The starting design is a nanobody that sits against a largely helical surface of a DNA-binding protein from Alteromonadaceae.

Target sequence: MSKLEKTQKERELAQRIKKDLIEQHGMLVFGKTLYQVLGFTNGDAFRQAFKRGKLPVAVFELEGKRGRYALAEDIANWLASRRMTVNVQEQRGGVP

Starting nanobody: EVQLVESGGGLVQAGGSLRLSCVASGITIRNNLLAWYRQPPGNERDWVATIFSKTTEYADSVKGRFTVSRDNAKNTLYLQMNSLEPEDTATYYCWDLGRKIWGQGTLVTVSS

This is the structural model for those sequences.
Amino acid sequence: MSKLEKTQKERELAQRIKKDLIEQHGMLVFGKTLYQVLGFTNGDAFRQAFKRGKLPVAVFELEGKRGRYALAEDIANWLASRRMTVNVQEQRGGVP
Amino acid sequence: EVQLVESGGGLVQAGGSLRLSCVASGITIRNNLLAWYRQPPGNERDWVATIFSKTTEYADSVKGRFTVSRDNAKNTLYLQMNSLEPEDTATYYCWDLGRKIWGQGTLVTVSS
């Protein structure tokens, strides 16, 4: 697959994931859904990563609202990018 | 511990069908991007299908014959394989994007 072809497939996948996320959750993703789509098994791990600035997308707070939020678009773009960069030689991961 | 365990592989004649399962533990599959890959004997792993929520994507070689789905209550990912061909012979793996982990694989052998 050429680099241009891979980039086009990535954009198409991102748009489909974005539409799906927005239909289910709206423009903002938060709570349990947020940490799950980012690959965390629990909220504590997510909160630690947030404190350390180790999250893969921008996560922010909103005035007058509790909790942490991310844009559905940013999550969709990240998911599509990760799908396109899978390293098939990587062994079973470091999650105990 | 996060684990993915594939099952449902076996020997089947060309034209036949199989349904593969991937049971996840330690994570909830509902909000994860999951995929099926396959590794034919002596070859590299090839992408087969992806699922995230309602969004699915298939490799051209399997479109119309394979269907990926999931059962959130059973925390299980499925791959329904119809009209199997000898070229589908491979070890099939499920993959979780969020943890970058693979299952152990399940062997599918399609005889002519």

Numbering runs sequentially along each chain, without an antibody scheme, and residues belong to the binder unless marked as the target's. Every structure and outcome here is a computed prediction, not a measurement.

In CDR2, F52 rests on a hydrophobic patch formed by target I17, L21, V37 and L79. S53 through T56 hydrogen-bond to the helix bearing target R16, D20 and Q24, while W47, T50 and E57 gather around target R83. CDR1 meets target Q36, V37 and L79, CDR3 reaches target G39 and R82, and framework aromatics lie against target V86 and V88. Each design alters the best one so far, called the parent.

## Design 1: R99→N/K100→R

In CDR3, R99 hydrogen-bonds to the backbone of target G39, and K100 sits near the like-charged target R82. With these changes, predicted affinity increases relative to the parent. N99 only grazes the target, but R100, though still near target R82, gains a salt bridge to target E90 and a backbone hydrogen bond to target R92. These bonds may help, although neither change is tested alone. Both carry forward.

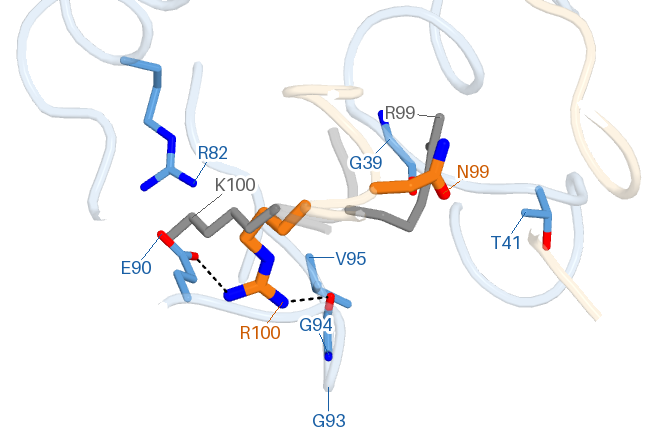
R99→N/K100→R near target G39, T41, R82 and E90, with old side chains gray, new ones orange and target residues blue. Only one of the repeated predictions is pictured each time, with dashes for its possible hydrogen bonds; the text follows the consensus of the predictions, so the two can differ.

## Design 2: G26→E/F52→L

G26 in CDR1 brushes target T41, while F52 covers the hydrophobic patch. Predicted binding deteriorates sharply, and no reliable pose emerges. The smaller leucine may cover the patch poorly, though the added charge could also matter.

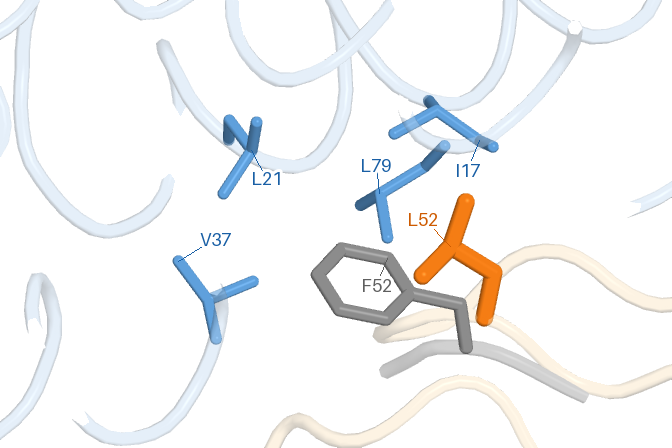
F52→L laid onto the parent's pose, with target I17, L21, V37 and L79.

## Design 3: S53→G/G98→A

S53 hydrogen-bonds to target D20 and Q24, and G98 in CDR3 grazes target G39. In a word, the prediction is worse, and by a wide margin. The binder's placement becomes uncertain. Glycine at 53 removes a contacting side chain and may loosen CDR2.

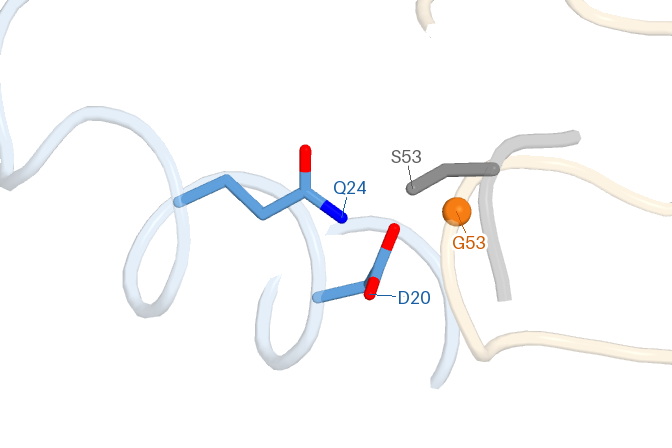
S53→G beside target D20 and Q24.

## Design 4: T50→R/I101→T

T50 in CDR2 lightly touches target R83 in this parent, and I101 in CDR3 leans on target R92. The modelled interaction loses much of its strength, with no dependable pose. Repulsion between R50 and target R83 is one plausible cause.

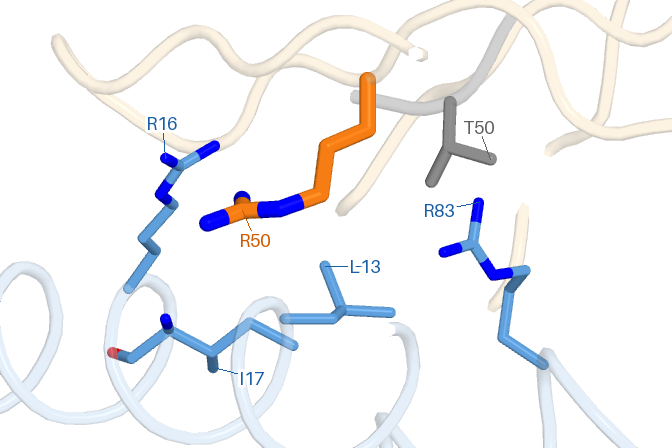
T50→R among target L13, R16, I17 and R83.

## Design 5: S53→L/R100→D

S53 bonds to target D20 and Q24, and R100 to target E90 and R92. Predicted affinity roughly matches that of the parent, which stays.

L53 lies against target D20, L21 and Q24, and hydrogen bonds appear from N31 to target H25 and from the L97 backbone to target R82. D100 holds no steady contact, and W102 loses its bond to target E90. Gains and losses may cancel.

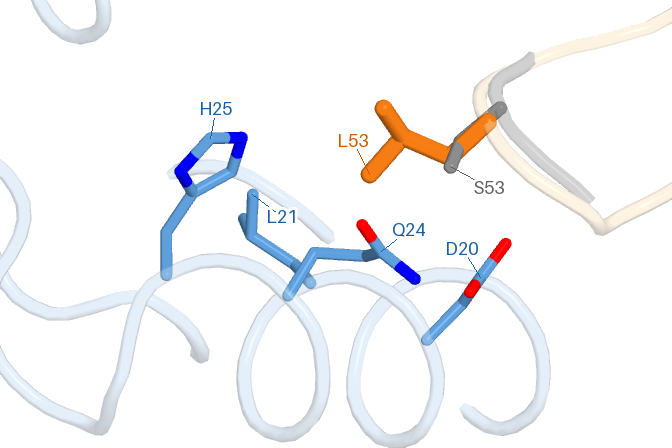
S53→L beside target D20, L21, Q24 and H25.

## Design 6: L33→S/T56→R

L33 in CDR1 touches target L79, and the T56 backbone bonds to target R16. Computed binding deteriorates greatly, leaving no trustworthy pose. Serine offers less hydrophobic surface, and R56 may repel target R16.

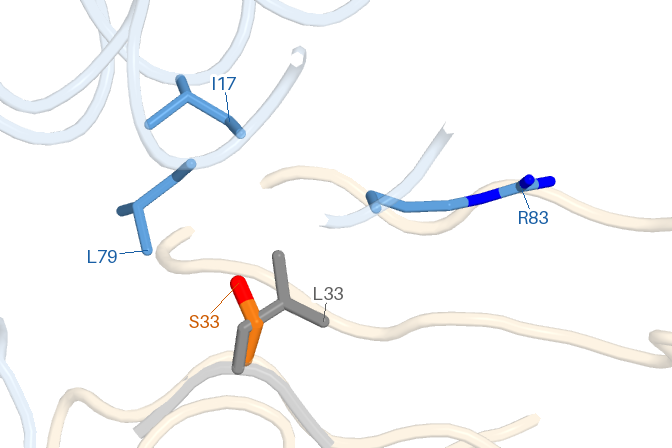
L33→S laid onto the parent's pose, with target I17, L79 and R83.

## Design 7: F52→I/G98→N

F52 occupies the hydrophobic patch, and G98 just reaches target G39. The predicted verdict is far worse, and the complex has no clear arrangement. Branched isoleucine may be a poor substitute for a flat ring, though N98 could share the blame.

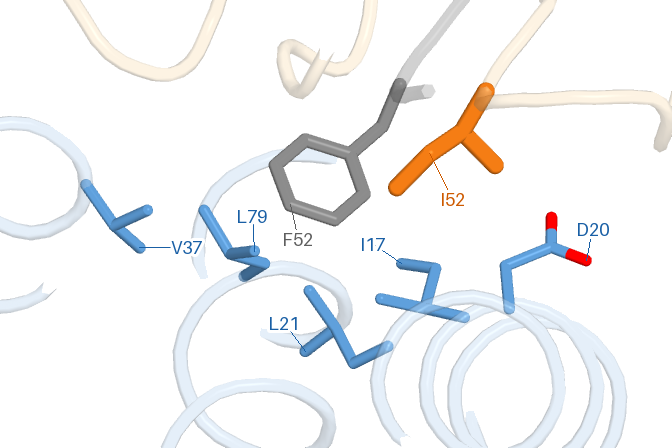
F52→I with target I17, D20, L21, V37 and L79.

## Design 8: T56→R/R100→F

T56 bonds through its backbone to target R16, while R100 pairs with target E90. The predicted interaction weakens greatly, without a credible pose. Arginine again may sit badly beside target R16, and phenylalanine cannot keep the salt bridge.

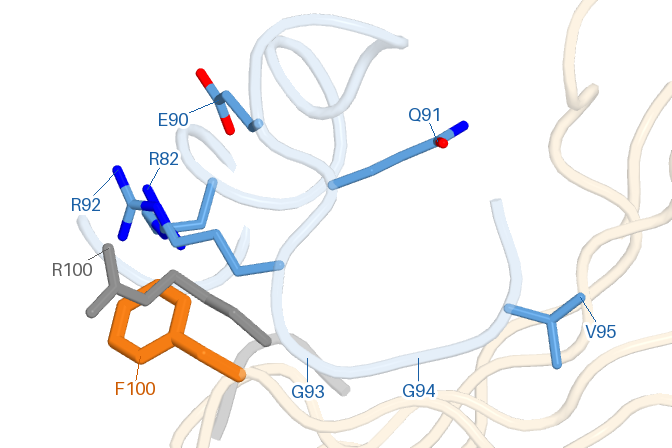
R100→F near target R82, E90, Q91 and R92.

## Design 9: G26→F/E57→P

G26 skims target T41, while E57 in CDR2 touches target L13 and forms a salt bridge with target R83. Predicted affinity falls far below the parent's, and the pose is unresolved. Proline removes the charge and may distort the backbone.

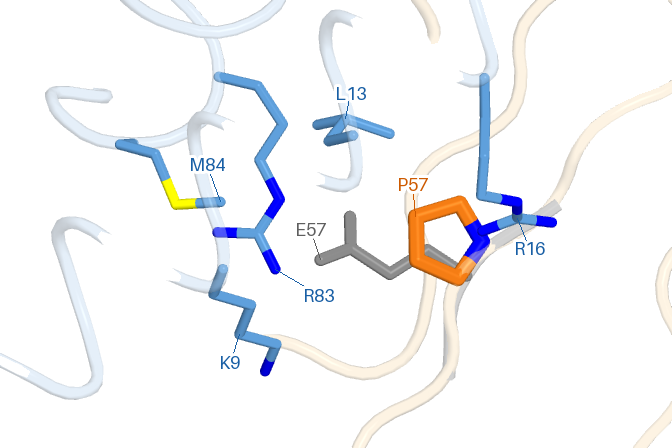
E57→P laid onto the parent's pose, near target L13, R16 and R83.

## Design 10: K54→H/E57→Y

K54 contacts target D20 and pairs with target E23, as E57 does with target R83. Modelled binding deteriorates severely. There is no reliable structure to inspect, but losing both charge pairs is a likely cost.

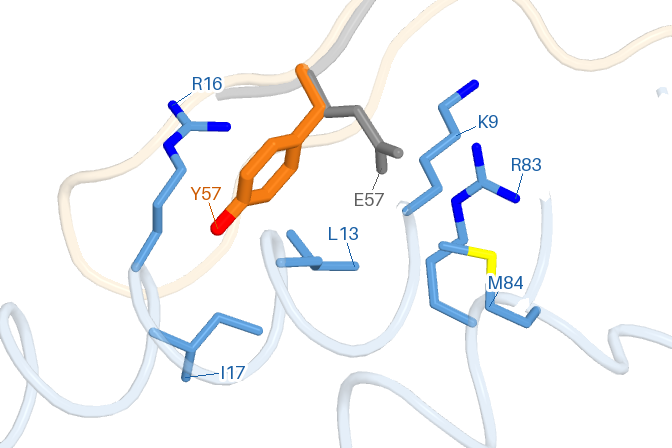
E57→Y laid onto the parent's pose, near target L13, R16, I17 and R83.

## Design 11: F52→L/G98→N

F52 lies on the hydrophobic patch, with G98 at the edge of target G39. In short, the prediction is much worse, with no settled pose. The replacements of F52 together suggest that its ring matters, although each comes with a second change.

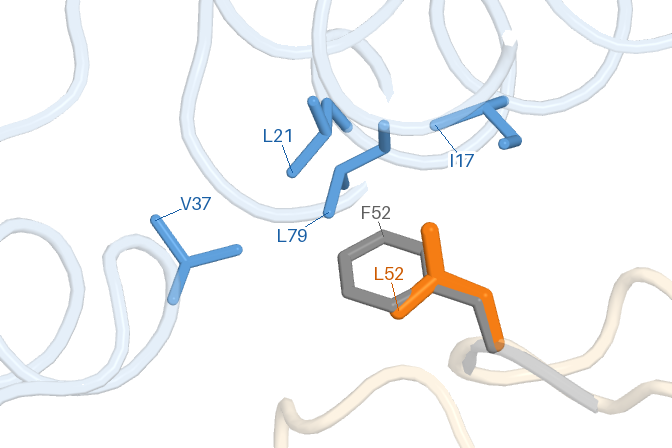
F52→L overlaid on the parent's pose, against target I17, L21, V37 and L79.

## Design 12: K54→T/R100→D

K54 and R100 form salt bridges with target E23 and E90, respectively. The computed interaction loses a great deal of strength, and its geometry is uncertain. D100 also appears in the neutral design 5, so the difference may lie in losing K54, lacking L53, or both.

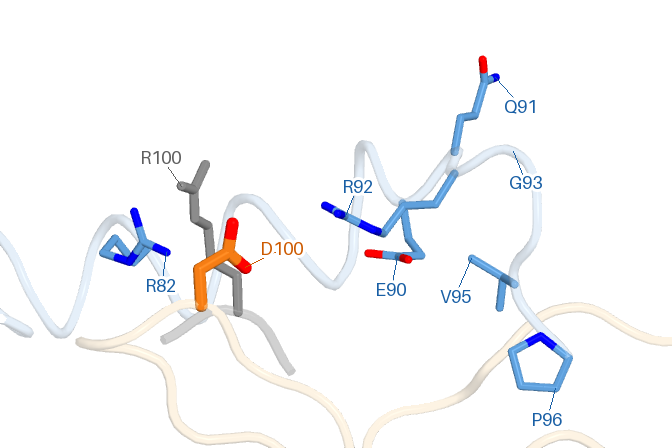
R100→D near target R82, E90, Q91 and R92.

## Design 13: L33→W/G98→Q

L33 rests against target L79, and G98 scarcely meets target G39. Predicted affinity drops steeply, and no convincing pose forms. Tryptophan may be too bulky at 33, though this pair alone cannot separate the changes.

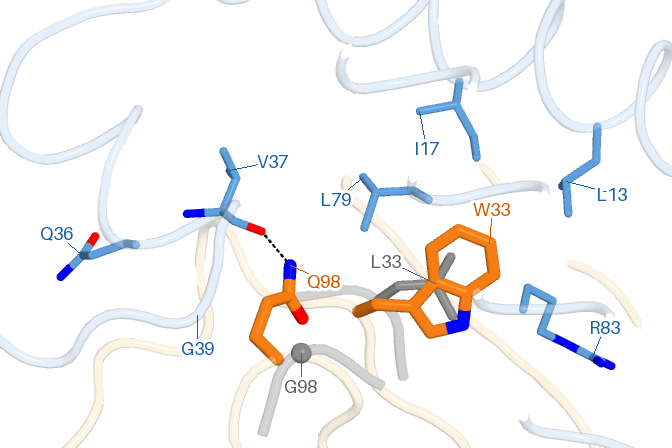
L33→W/G98→Q with target I17, V37, G39, L79 and R83.

## Design 14: L97→F/G98→Q

In CDR3, L97 lies against target R82 and R83, while G98 only brushes target G39. Predicted binding improves, and both changes carry forward.

F97 keeps those contacts, extends to target V86 and bonds through its backbone to target R82. Q98 hydrogen-bonds to the backbone of target V37 and nestles against target G39, W78 and L79. The larger side chains probably fill unused space, outweighing the lost bond from W102 to target E90. That Q98 fits here casts suspicion on W33 in design 13.

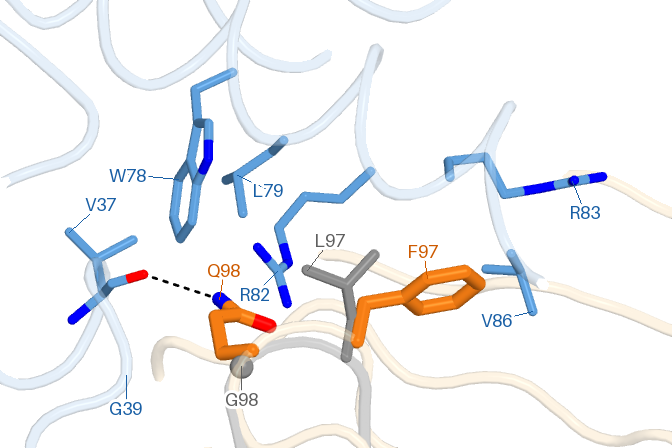
L97→F/G98→Q with target V37, G39, W78, L79, R82, R83 and V86.

## Design 15: T28→S/T50→I

T28 in CDR1 grazes target Q36, and T50 now hydrogen-bonds to target R83. Summed up, the prediction is far worse. S28 remains peripheral. I50 touches target L13 and R83 but cannot make the hydrogen bond, and E57 loses contact with target L13. Alongside design 4, this suggests that position 50 suits a small polar residue.

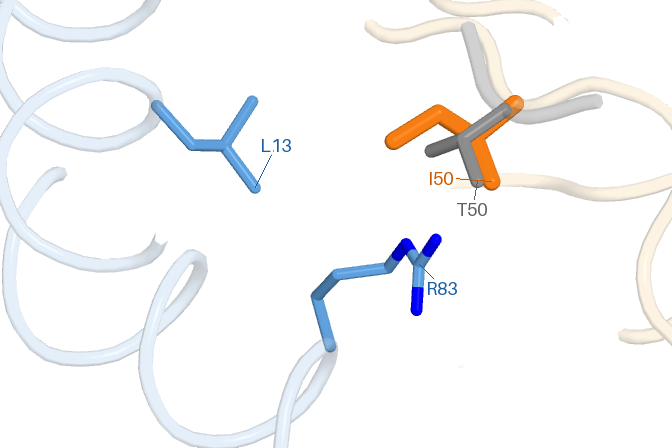
T50→I beside target L13 and R83.

## Design 16: T28→Q/T55→D

T28 barely reaches target Q36, whereas T55 touches target R16 and bonds to target D20 through both backbone and side chain. The modelled interaction weakens markedly, with no dependable placement. D55 probably repels target D20.

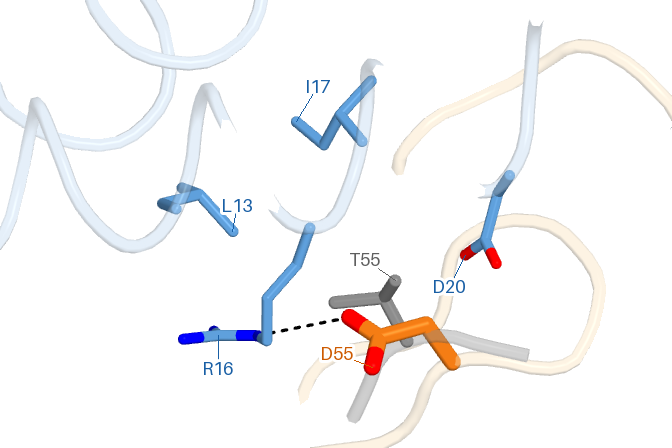
T55→D among target L13, R16, I17 and D20.

## Design 17: S53→L/N99→R

S53 hydrogen-bonds to target Q24, and N99 skims target G39. Predicted affinity increases over the parent, and both changes are kept.

L53 settles against target D20 and L21, and N31 gains a bond to target H25, as in design 5. R99, the starting residue, restores the bond to the backbone of target G39. Extra hydrophobic contact and the added hydrogen bonds may both contribute.

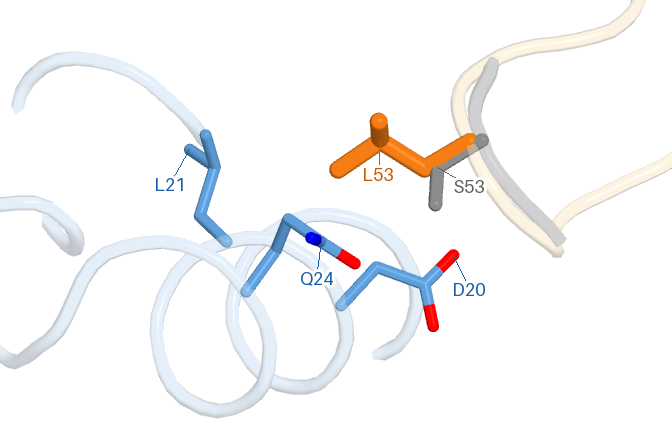
S53→L beside target D20, L21 and Q24.

## Design 18: T56→V/F97→L

The T56 backbone bonds to target R16, and F97 spans target R82, R83 and V86. Predicted binding deteriorates heavily. V56 has no lasting contact, and L97 falls short of target V86. Although T55 gains a bond to target R16, L33 loses target L79, and Q98 loses target W78 and L79. The pair seems to loosen packing well beyond the changed sites.

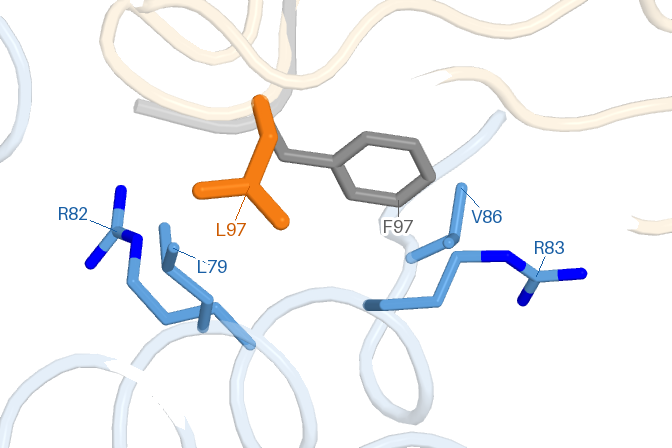
F97→L with target L79, R82, R83 and V86.

## Design 19: E57→W/Q98→N

E57 pairs with target R83, while Q98 bonds to target V37 and touches target L38, G39, W78 and L79. The predicted verdict is much worse. W57 contacts target L13 and I17, but the salt bridge goes, as does the bond from T50 to target R83. N98 bonds instead to the backbone of target Q36, and N31 loses target V37. Hydrophobic contact probably cannot replace the charge pair, and asparagine may be too short to pack as glutamine does.

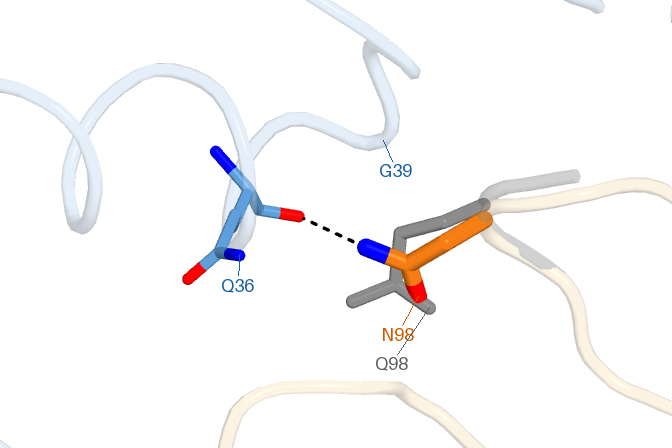
Q98→N with target Q36 and G39, the parent laid onto the new pose.

## What the target wants

The best design is design 17, predicted to bind far better than the start and modelled with a confident interface. Its net changes are S53→L/L97→F/G98→Q/K100→R.

Final sequence: EVQLVESGGGLVQAGGSLRLSCVASGITIRNNLLAWYRQPPGNERDWVATIFLKTTEYADSVKGRFTVSRDNAKNTLYLQMNSLEPEDTATYYCWDFQRRIWGQGTLVTVSS

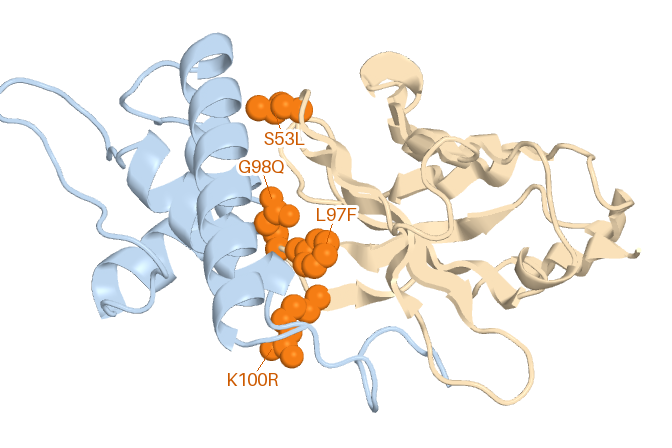
The final complex, with the target pale blue, the binder pale orange and side chains that differ from the start as orange spheres.

Because changes come in pairs, preferences at single positions remain inferences. In CDR2, the predictions favor aromatic F52 on the hydrophobic patch, with leucine accepted beside it at 53. Around these they favor matched polar groups: small T50 and acidic E57 at target R83, basic K54 at target E23, the T55 hydroxyl at target D20, and T56 with its backbone at target R16.

In CDR3, they favor aromatic F97 reaching target V86, the long polar Q98 between target V37 and W78, and R99 at target G39. R100 is less certain, since its salt bridge is absent from the final model. In CDR1, a medium hydrophobic residue at 33 suits target L79.

The predictions disfavor replacing the rings at 52 and 97 with smaller side chains, shortening Q98, greatly resizing L33, removing the CDR2 salt bridges, and bringing like charges up to target R16, D20 or R83.